The target is a lipid/polyisoprenoid-binding YceI-like domain-containing protein from Bdellovibrio.

Target sequence: MRTLLFSVIATSLVTTTAYATKFDVDKAHTNVSFTAPHLMVSKVKGRFDQVSGTFEFDEKSMKLSDINVTIKTESINTNEADRDKHMRSPDFFDVAKFPEMTFKSTNVKYDKNKPDKVEGDLTIRGITKKVTLDVDYNGAVTDPWGNRVITFEAEGEVNRKDFGLNWNKAMDKGGFVVGDKIKIEIDGEAKVAAAPTAPKK

Starting nanobody, numbered sequentially along the chain: QVQLVESGGGLVRPGGSLRLSCAASGSTFSISAMGWYRQAPGKQRELVARIRSNGFRYYADSVKGRFTISRDNAKNAVYLQMNSLKPEDTAVYYCNAGKFGPHKGKYWGQGTQVTVSS

The two are predicted to dock like this:
């Protein structure tokens, strides 16, 4: 009587892909502001009230990627109507010709496994320059409606003249020159993007 | 070149209040943000509250509604009012400040102990 024993060793490879969650910038809880030096003792501060954007972020791995931000240049607000009108004109943002500024990330640098710096392409007035923003992921919360919300901050500095953002010559000659280095501060929240609604029946 | 000095820690009973203060000295121009982190034994340091030069405030979920951060830009000082304290708030609290631009850096205080205990 012959007994045949066949041993089959099956090696299964399980690949685990990290899933990065898509987040939408919450424009109601996000502030995009800038500060420019003005004369000896004061600074000009402004903000953009219309921002949108998306990015991918995995809270477990802390991986951040694919940051795309759009800002409507018409939404400039320095709390002074005549200055805001001038900043919308061809002398500055020229909002009729350049209605949007954009930022698209190209690289993310980490420190102690947390996002630390974001490199990307900033386009203002049709001119694109590579910039580096310092970023902080500040944590996550579930809001009262059950949405996962993350809190973030970003800071950067740009030279306004690199983007063709010039004050008019009368203002430049009327006193101390406004400085060219513009501080950018971003404080915001983002929510997990809604999944596409499946068609019914 | 920024030095941060915290004060106001101590022992308090549950439900009590403390006010932390932190003053910055040295090269304090361009301080963009100040805030408070805490570290409990066996845990990582975590953000508690932060205030930007533009006035934007952040609070960790565990402290929302109980803690209030404020800032005196003329004194380069930041304050944390802590109300309705819980044993879970026991930690060393660290002041933090950040400068921006070519002198970018993050600065930390030495820490002040907060103990919430009966």
């Amino acid at each position: 009587m012959r007994t045949l024993l066949f041993s089959v060793i099956a090696t299964s490879l399980v690949t685990t892909t990290a899933y990065a969650t898509k987040f939408d910038v919450d424009k109601a809880h996000t502030n995009v502001s800038f500060t420019a030096p003005h004369l000896m003792v004061s600074k000009v501060k402004g903000r953009f009230d219309q921002v949108s954007g998306t990015f991918e972020f995995d809270e477990k791995s802390m991986k951040l990627s694919d940051i795309n931000v759009t800002i409507k240049t018409e939404s400039i607000n320095t709390n002074e109507a005549d200055r805001d009108k001038h900043m919308r004109s061809p002398d500055f943002f020229d909002v009729a010709k350049f209605p949007e500024m954009t930022f698209k990330s190209t690289n993310v640098k980490y420190d102690k496994n947390k996002p630390d710096k974001v490199e990307g392409d900033l386009t203002i007035r049709g001119i694109t320059k590579k910039v580096t923003l310092d970023v902080d992921y500040n944590g996550a919360v579930t809001d009262p409606w059950g949405n996962r919300v993350i809190t973030f901050e970003a800071e950067g500095e740009v030279n306004r003249k690199d983007f063709g953002l010039n004050w008019n010559k009368a203002m430049d000659k009327g006193g101390f020159v406004v400085g060219d280095k513009i501080k950018i501060e971003i404080d915001g929240e983002a929510k997990v993007a809604a999944a596409p609604t499946a068609p019914k029946k | 070149q920024v030095q941060l000095v915290e004060s106001g820690g101590g022992l308090v009973r549950p439900g009590g209040s403390l006010r932390l203060s932190c003053a910055a000295s040295g090269s304090t121009f361009s301080i963009s943000a100040m805030g408070w982190y805490r570290q409990a034994p066996g845990k990582q340091r975590e953000l508690v509250a932060r205030i930007r030069s533009n006035g934007f405030r952040y609070y960790a979920d565990s402290v929302k509604g109980r803690f209030t951060i404020s800032r005196d830009n003329a004194k380069n000082a930041v304050y944390l009012q802590m109300n309705s304290l819980k044993p879970e708030d026991t930690a060393v609290y660290y002041c933090n400040a950040g400068k921006f631009g070519p002198h970018k850096g993050k600065y930390w205080g030495q820490g002040t102990q907060v103990t919430v205990s009966s």

Every structure and change in binding described here is a computed prediction, not a laboratory measurement.

The mutant R52E + F56M + F100I + G101V is a poorer predicted binder than the starting design, and it cannot be placed reliably on the target. The binder's Arg52, in CDR2, forms salt bridges with the target's Glu153, Glu155 and Asp187, so a glutamate there would probably be repelled. The mutant also gives up the rings of Phe56, beside target Asp187, and Phe100, beside target Asp134 and Glu155, so the charge reversal cannot be blamed alone.

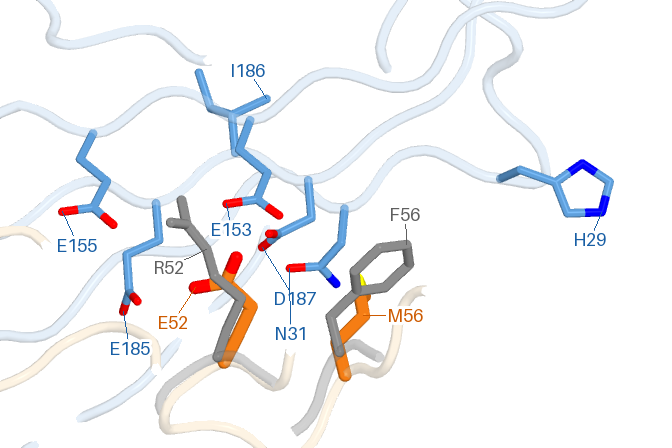
R52E and F56M on the starting pose near target Glu153, Glu155 and Asp187, with old side chains in gray, new ones in orange and target residues in blue. Only one of the repeated predictions is pictured each time, with dashes for its possible hydrogen bonds; the text counts only contacts that most of the models share.

With S32N + N54E + Y58L + F100L, predicted binding is weaker and the pose uncertain. In the incumbent, still the starting design, Ser32 of CDR1 hydrogen-bonds to target Glu155, Asn54 to target Asp187, and Tyr58 to the backbone of target Asn138. Leucine lacks the tyrosine's hydroxyl, and a glutamate at 54 would face a like charge; either could contribute.

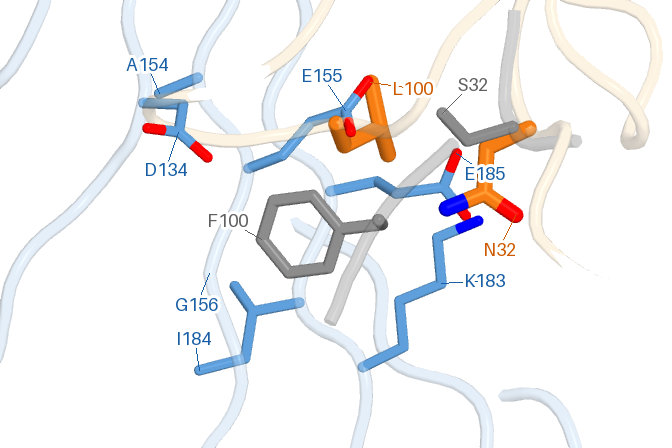
F100L and S32N on the starting pose, near target Asp134, Glu155 and Glu185.

S32D + R50K + F56L + Y58W also makes a poorer predicted binder, with no dependable pose. An aspartate at binder position 32 would bring negative charge up to target Glu155. Lysine keeps the charge that Arg50 uses to pair with target Glu153, but has less reach, while tryptophan changes the shape resting against target Asn138 and Thr151. Their effects cannot be separated.

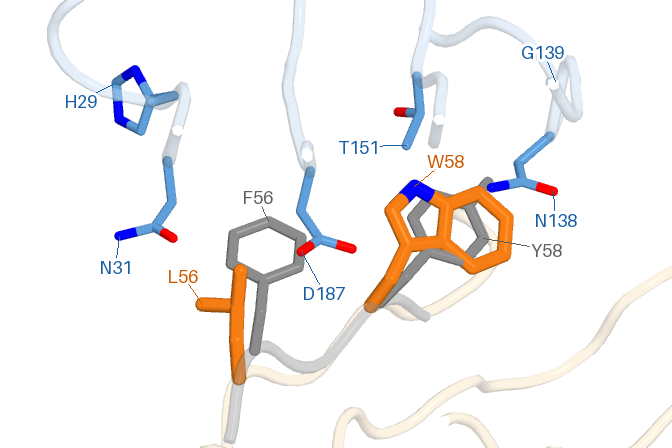
F56L and Y58W on the starting pose, near target Asn138, Thr151 and Asp187.

K104R alone weakens predicted binding and leaves the placement unresolved. The binder's Lys104, in CDR3, lies against target Asp134 and forms a salt bridge with it. Arginine preserves the charge, so its broader, flatter tip may be what fits less well here.

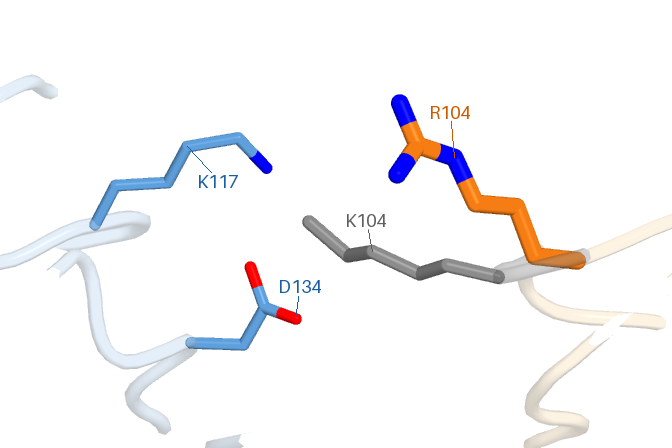
K104R on the starting pose, beside target Asp134 and Lys117.

Predicted binding is weaker for S32N + N54S + Y58L + H103I, which finds no settled position either. The first three replacements alter binder residues that hydrogen-bond to target Glu155, Asp187 and Asn138, respectively, whereas His103 in CDR3 has no lasting contact. Disturbing those bonds together is a plausible cause, though it says little about any single replacement.

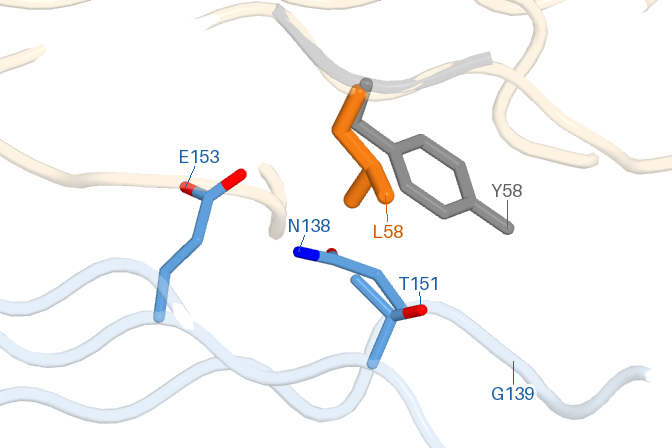
Y58L on the starting pose, near target Asn138, Gly139 and Thr151.

S30N + R50L + N54L + F100L yields a poorer predicted binder whose pose is unclear. The binder's Ser30 has no regular partner, but Arg50 and Asn54 engage the carboxylates of target Glu153 and Asp187. Leucine offers neither charge nor a side-chain hydrogen bond, so it probably leaves those acidic groups unsatisfied.

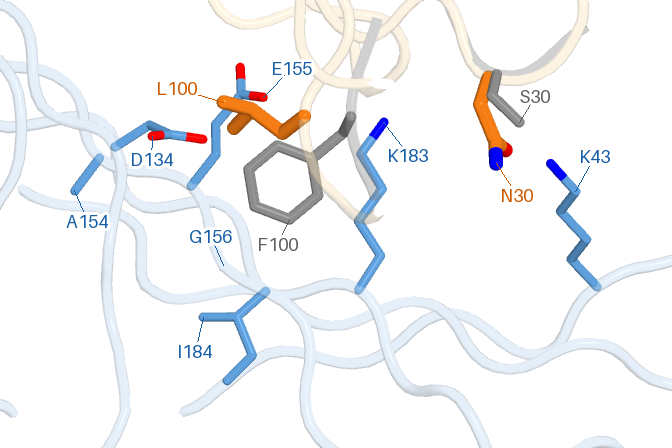
F100L and S30N on the starting pose, with target Lys43, Asp134 and Glu155.

After P102W, predicted binding is weaker, and no trustworthy complex emerges. The binder's Pro102 has no consistent contact with the target, so lost contacts do not explain this. Exchanging a rigid proline for a bulky tryptophan may reshape CDR3 or crowd the interface.

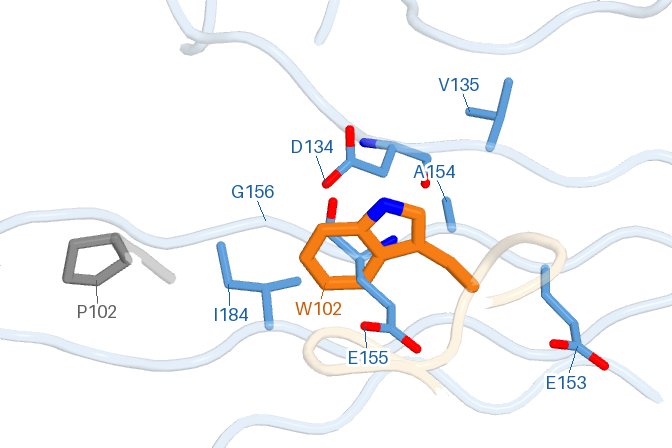
P102W on the starting pose, near target Asp134, Glu153 and Glu155.

F100E is likewise a poorer predicted binder without a clear pose. The binder's Phe100 rests against target Asp134 and Glu155. Glutamate removes the ring and sets a negative charge beside these acidic residues, which probably repel it.

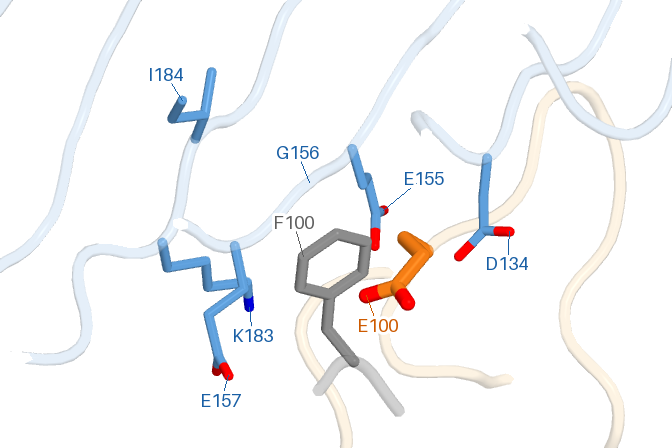
F100E on the starting pose, near target Asp134, Glu155 and Glu157.

G98S makes predicted binding much stronger and becomes the incumbent. The binder's Gly98, at the base of CDR3, has no stable contact, and the serine only grazes target Asp136. The whole nanobody shifts, however: framework Tyr37 now hydrogen-bonds to the backbone of target Asn138, Arg50 leans on that same residue, and the backbone of Gly101 bonds to target Asp134. Serine is less flexible than glycine and may steady the loop in a shape that suits this placement.

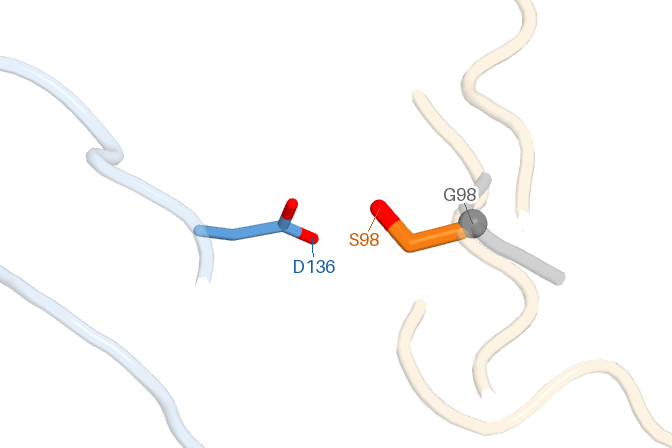
G98S beside target Asp136, with the earlier binder superposed on the new pose.

S32R + A33S + F56Y + Y58L is a better predicted binder still, and all four replacements carry forward. Where the binder's Ser32 now only brushes target Glu155, arginine forms salt bridges with Glu155 and Asp187 and hydrogen bonds to the backbone of Ala154 and Ile186. A long, positive donor suits this acidic patch. Ser33 turns the alanine's glancing contact with target Glu153 into a hydrogen bond. Tyr56 leaves the phenylalanine's place against target Asn31 to lie along His29 and Glu189, bonding to His29. Leu58 gives up the tyrosine's bond to target Glu189, keeps Thr151 and adds nonpolar Val141.

The pose moves again, bringing the binder's framework Leu47 onto target Gly139 and Val141, while Arg50 and Arg52 lose their salt bridges to Glu153 and Glu155, respectively. Arg32 appears to take over the acidic patch, but the gain belongs to the set. Y58L, present in earlier poorer mutants, is evidently acceptable in this setting.

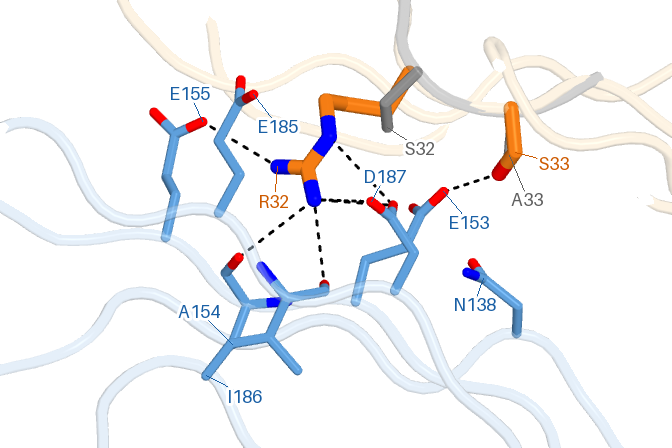
S32R and A33S near target Glu153, Glu155 and Asp187, with the earlier binder superposed on the new pose.

Predicted binding is far weaker with R50T + R52L + F100R, and the pose becomes indeterminate. The incumbent's Arg50 lies against target Asn138, while Arg52 bonds to the backbone of target His29 and Gly188 and pairs with Glu189. Threonine is much shorter, and leucine cannot make those polar links. The binder's Phe100 covers target Asp134 to Asp136 and Glu153 to Glu155. Arginine might seem suited to that acidic surface, but any benefit is hidden in this combination.

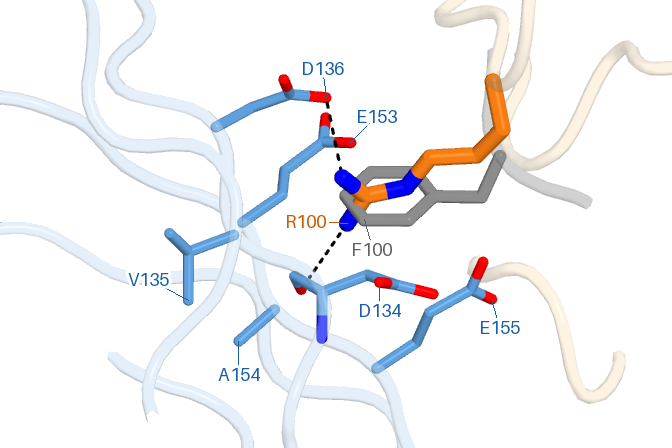
F100R near target Asp134, Asp136, Glu153 and Glu155.

H103I on its own gives a better predicted binder and joins the incumbent. Neither histidine nor isoleucine at this CDR3 position stays in touch with the target. The binder even loses Arg52's salt bridge to target Glu189 and Tyr56's hydrogen bond to target His29. The contacts do not account for the gain, which may come through the loop's conformation.

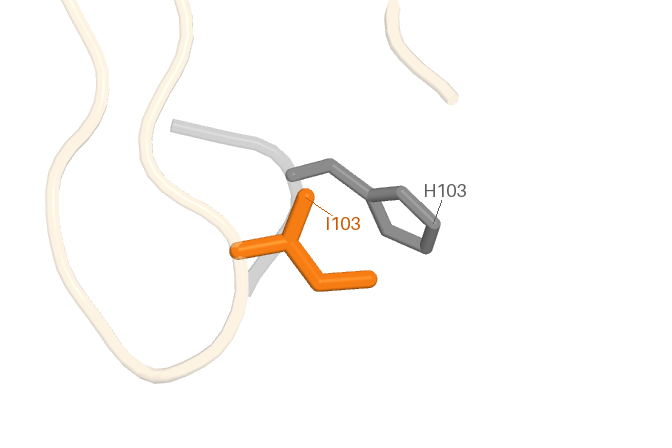
H103I, with no target residue near enough to draw.

S33P + R50T + L58G + K104L is a much poorer predicted binder, lacking a credible pose. The binder's Ser33 hydrogen-bonds to target Glu153 through both backbone and side chain, and proline can donate from neither. Glycine removes Leu58's cover over target Val141, Thr151 and Glu189, and threonine shortens Arg50's reach toward Asn138. Leucine cannot reproduce Lys104's salt bridge with target Asp116. Any of these losses could matter.

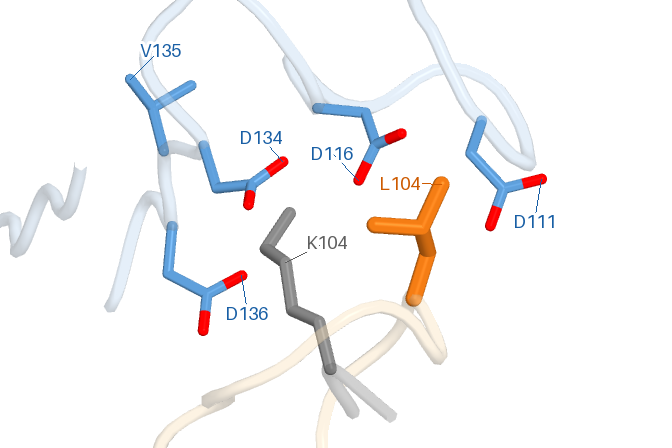
K104L on the incumbent's pose, near target Asp116, Asp134 and Val135.

S30D leaves predicted binding weaker. Binder position 30 has no persistent contact with either side chain, and the only loss is elsewhere, between Leu58 and target Glu189. Extra negative charge may be unwelcome near so acidic a face, but the contacts offer no clear explanation.

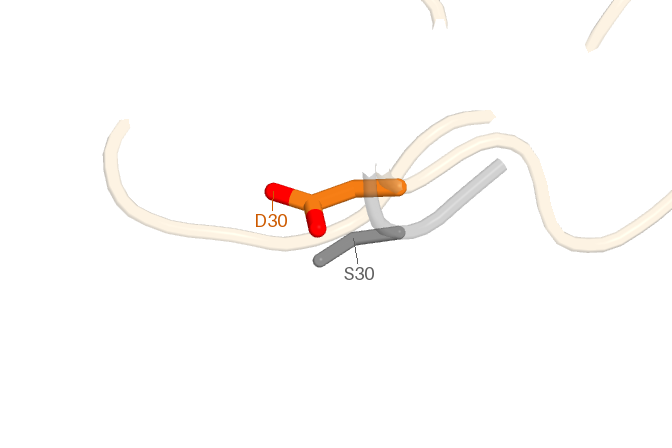
S30D, with no target residue within drawing range.

With S98T, predicted binding is much weaker. In the incumbent's present pose, Ser98 hydrogen-bonds to target Asn138 and Glu153; threonine instead presses against target Asp136 and bonds to it. The binder's Arg52 loses its bonds to the backbone of target His29 and Asp187, and Leu58 comes off Val141. New salt bridges from Arg32, Arg50 and Arg52 to target Glu185, Glu153 and Asp187, respectively, do not compensate. Since serine beats both glycine and threonine, the position seems to need a small hydroxyl side chain without a branch.

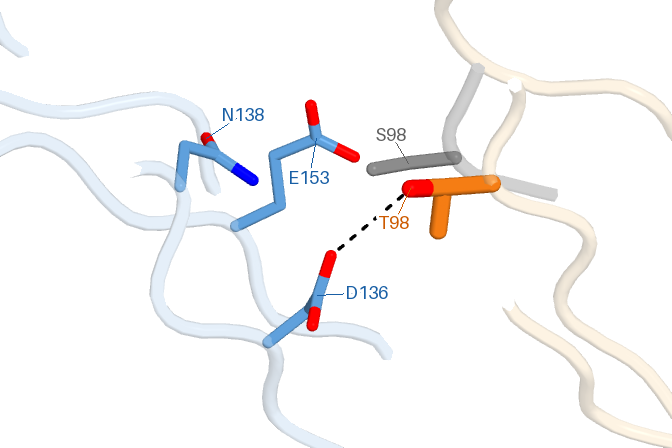
S98T among target Asp136, Asn138 and Glu153.

R32P + L58Q + F100Y + K106N makes a far poorer predicted binder that cannot be positioned with confidence. Proline cannot supply Arg32's salt bridges to target Glu155 and Asp187, which is a likely cost. Glutamine puts a polar group where Leu58 meets target Val141, and asparagine may be too short to keep Lys106's hydrogen bond to target Asn138. The effect of adding a hydroxyl to the binder's Phe100 is obscured.

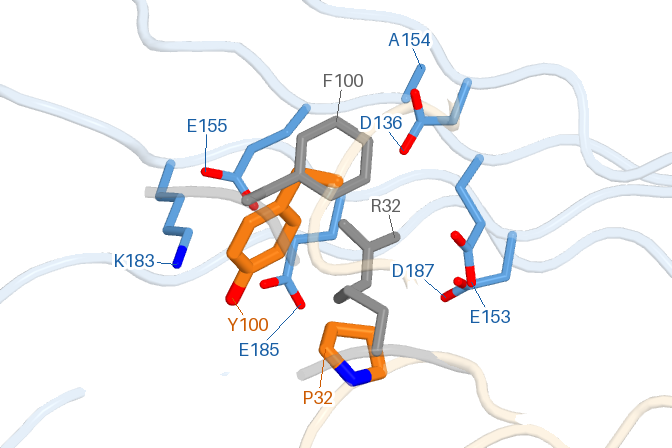
F100Y and R32P on the incumbent's pose, near target Glu153, Glu155 and Asp187.

Predicted binding is stronger with N54S + F100Y + P102R, and the mutant replaces the incumbent. Binder position 54 has no sustained contact before or after. Tyr100 leaves the phenylalanine's broad footprint around target Asp134, Asp136, Glu153 and Glu155 to rest against Glu185. Arg102, unlike the proline, lightly touches target Asp134 and Glu155, where its charge may help. The binder's Arg32 regains a bond to the backbone of target Ala154 but leaves Glu185, while Ser98 and Lys104 lose hydrogen bonds to target Asn138 and Asp116, respectively. No single replacement can be credited, though F100Y is clearly tolerated here.

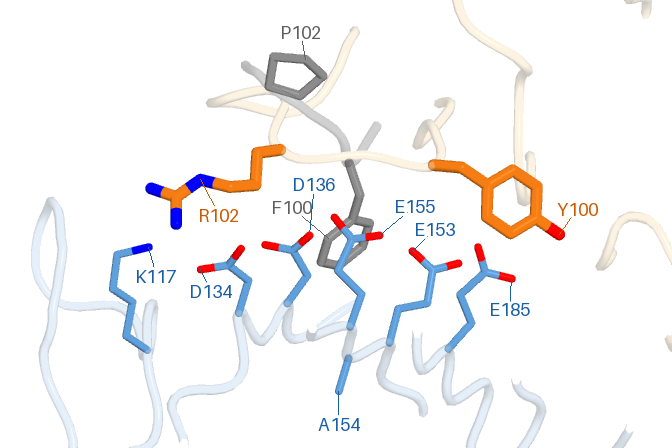
F100Y and P102R near target Asp134, Glu155 and Glu185.

The best design overall carries S32R + A33S + N54S + F56Y + Y58L + G98S + F100Y + P102R + H103I. Its predicted binding is far stronger than that of the start, and its modelled interface is confident.

Final sequence: QVQLVESGGGLVRPGGSLRLSCAASGSTFSIRSMGWYRQAPGKQRELVARIRSSGYRLYADSVKGRFTISRDNAKNAVYLQMNSLKPEDTAVYYCNASKYGRIKGKYWGQGTQVTVSS

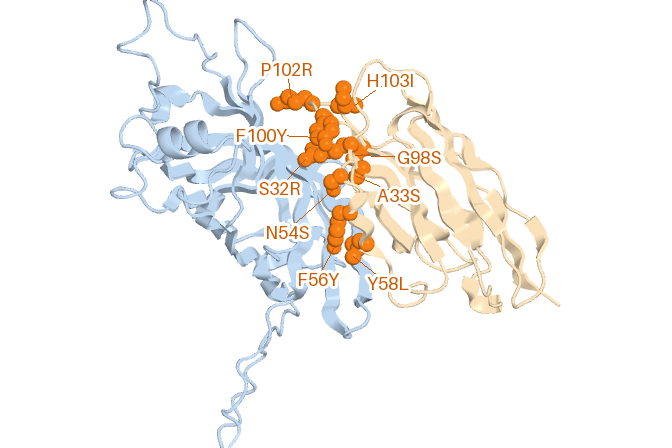
The whole final complex, with the target in pale blue, the binder in pale orange and side chains that differ from the start as orange spheres.

The predictions favor a binder that meets this target's acidic strands with well-placed positive charges and hydrogen-bond donors. Binder position 32 suits an arginine reaching target Glu155, Asp187 and the nearby backbone. Small serines at 33 and 98 engage target Glu153, with the evidence clearest at 98, where it is tested alone. Arg52 bonds to the backbone of target His29 and Asp187, while Tyr37, Arg50 and Lys106 gather around target Asn138.

Nonpolar side chains suit the neighboring surface, with the binder's Leu47, Leu58 and Ala60 against target Val141; framework Asp61 and Lys64 extend the contact to target Pro144. Aromatic rings fit at binder position 56, beside target His29 and Glu189, and at 100, beside target Glu185. Isoleucine is favored over histidine at 103 despite having no direct partner.

The predictions disfavor added acidic residues, shown singly at binder positions 30 and 100, as well as threonine at 98 and, in the starting design, tryptophan at 102 or arginine at 104. Prolines at 32 or 33 and removal of the arginines at 50 or 52 also look risky, though they are tested only in combinations. Extra salt bridges do not by themselves ensure stronger predicted binding, and they seem to matter less than how the whole nanobody sits.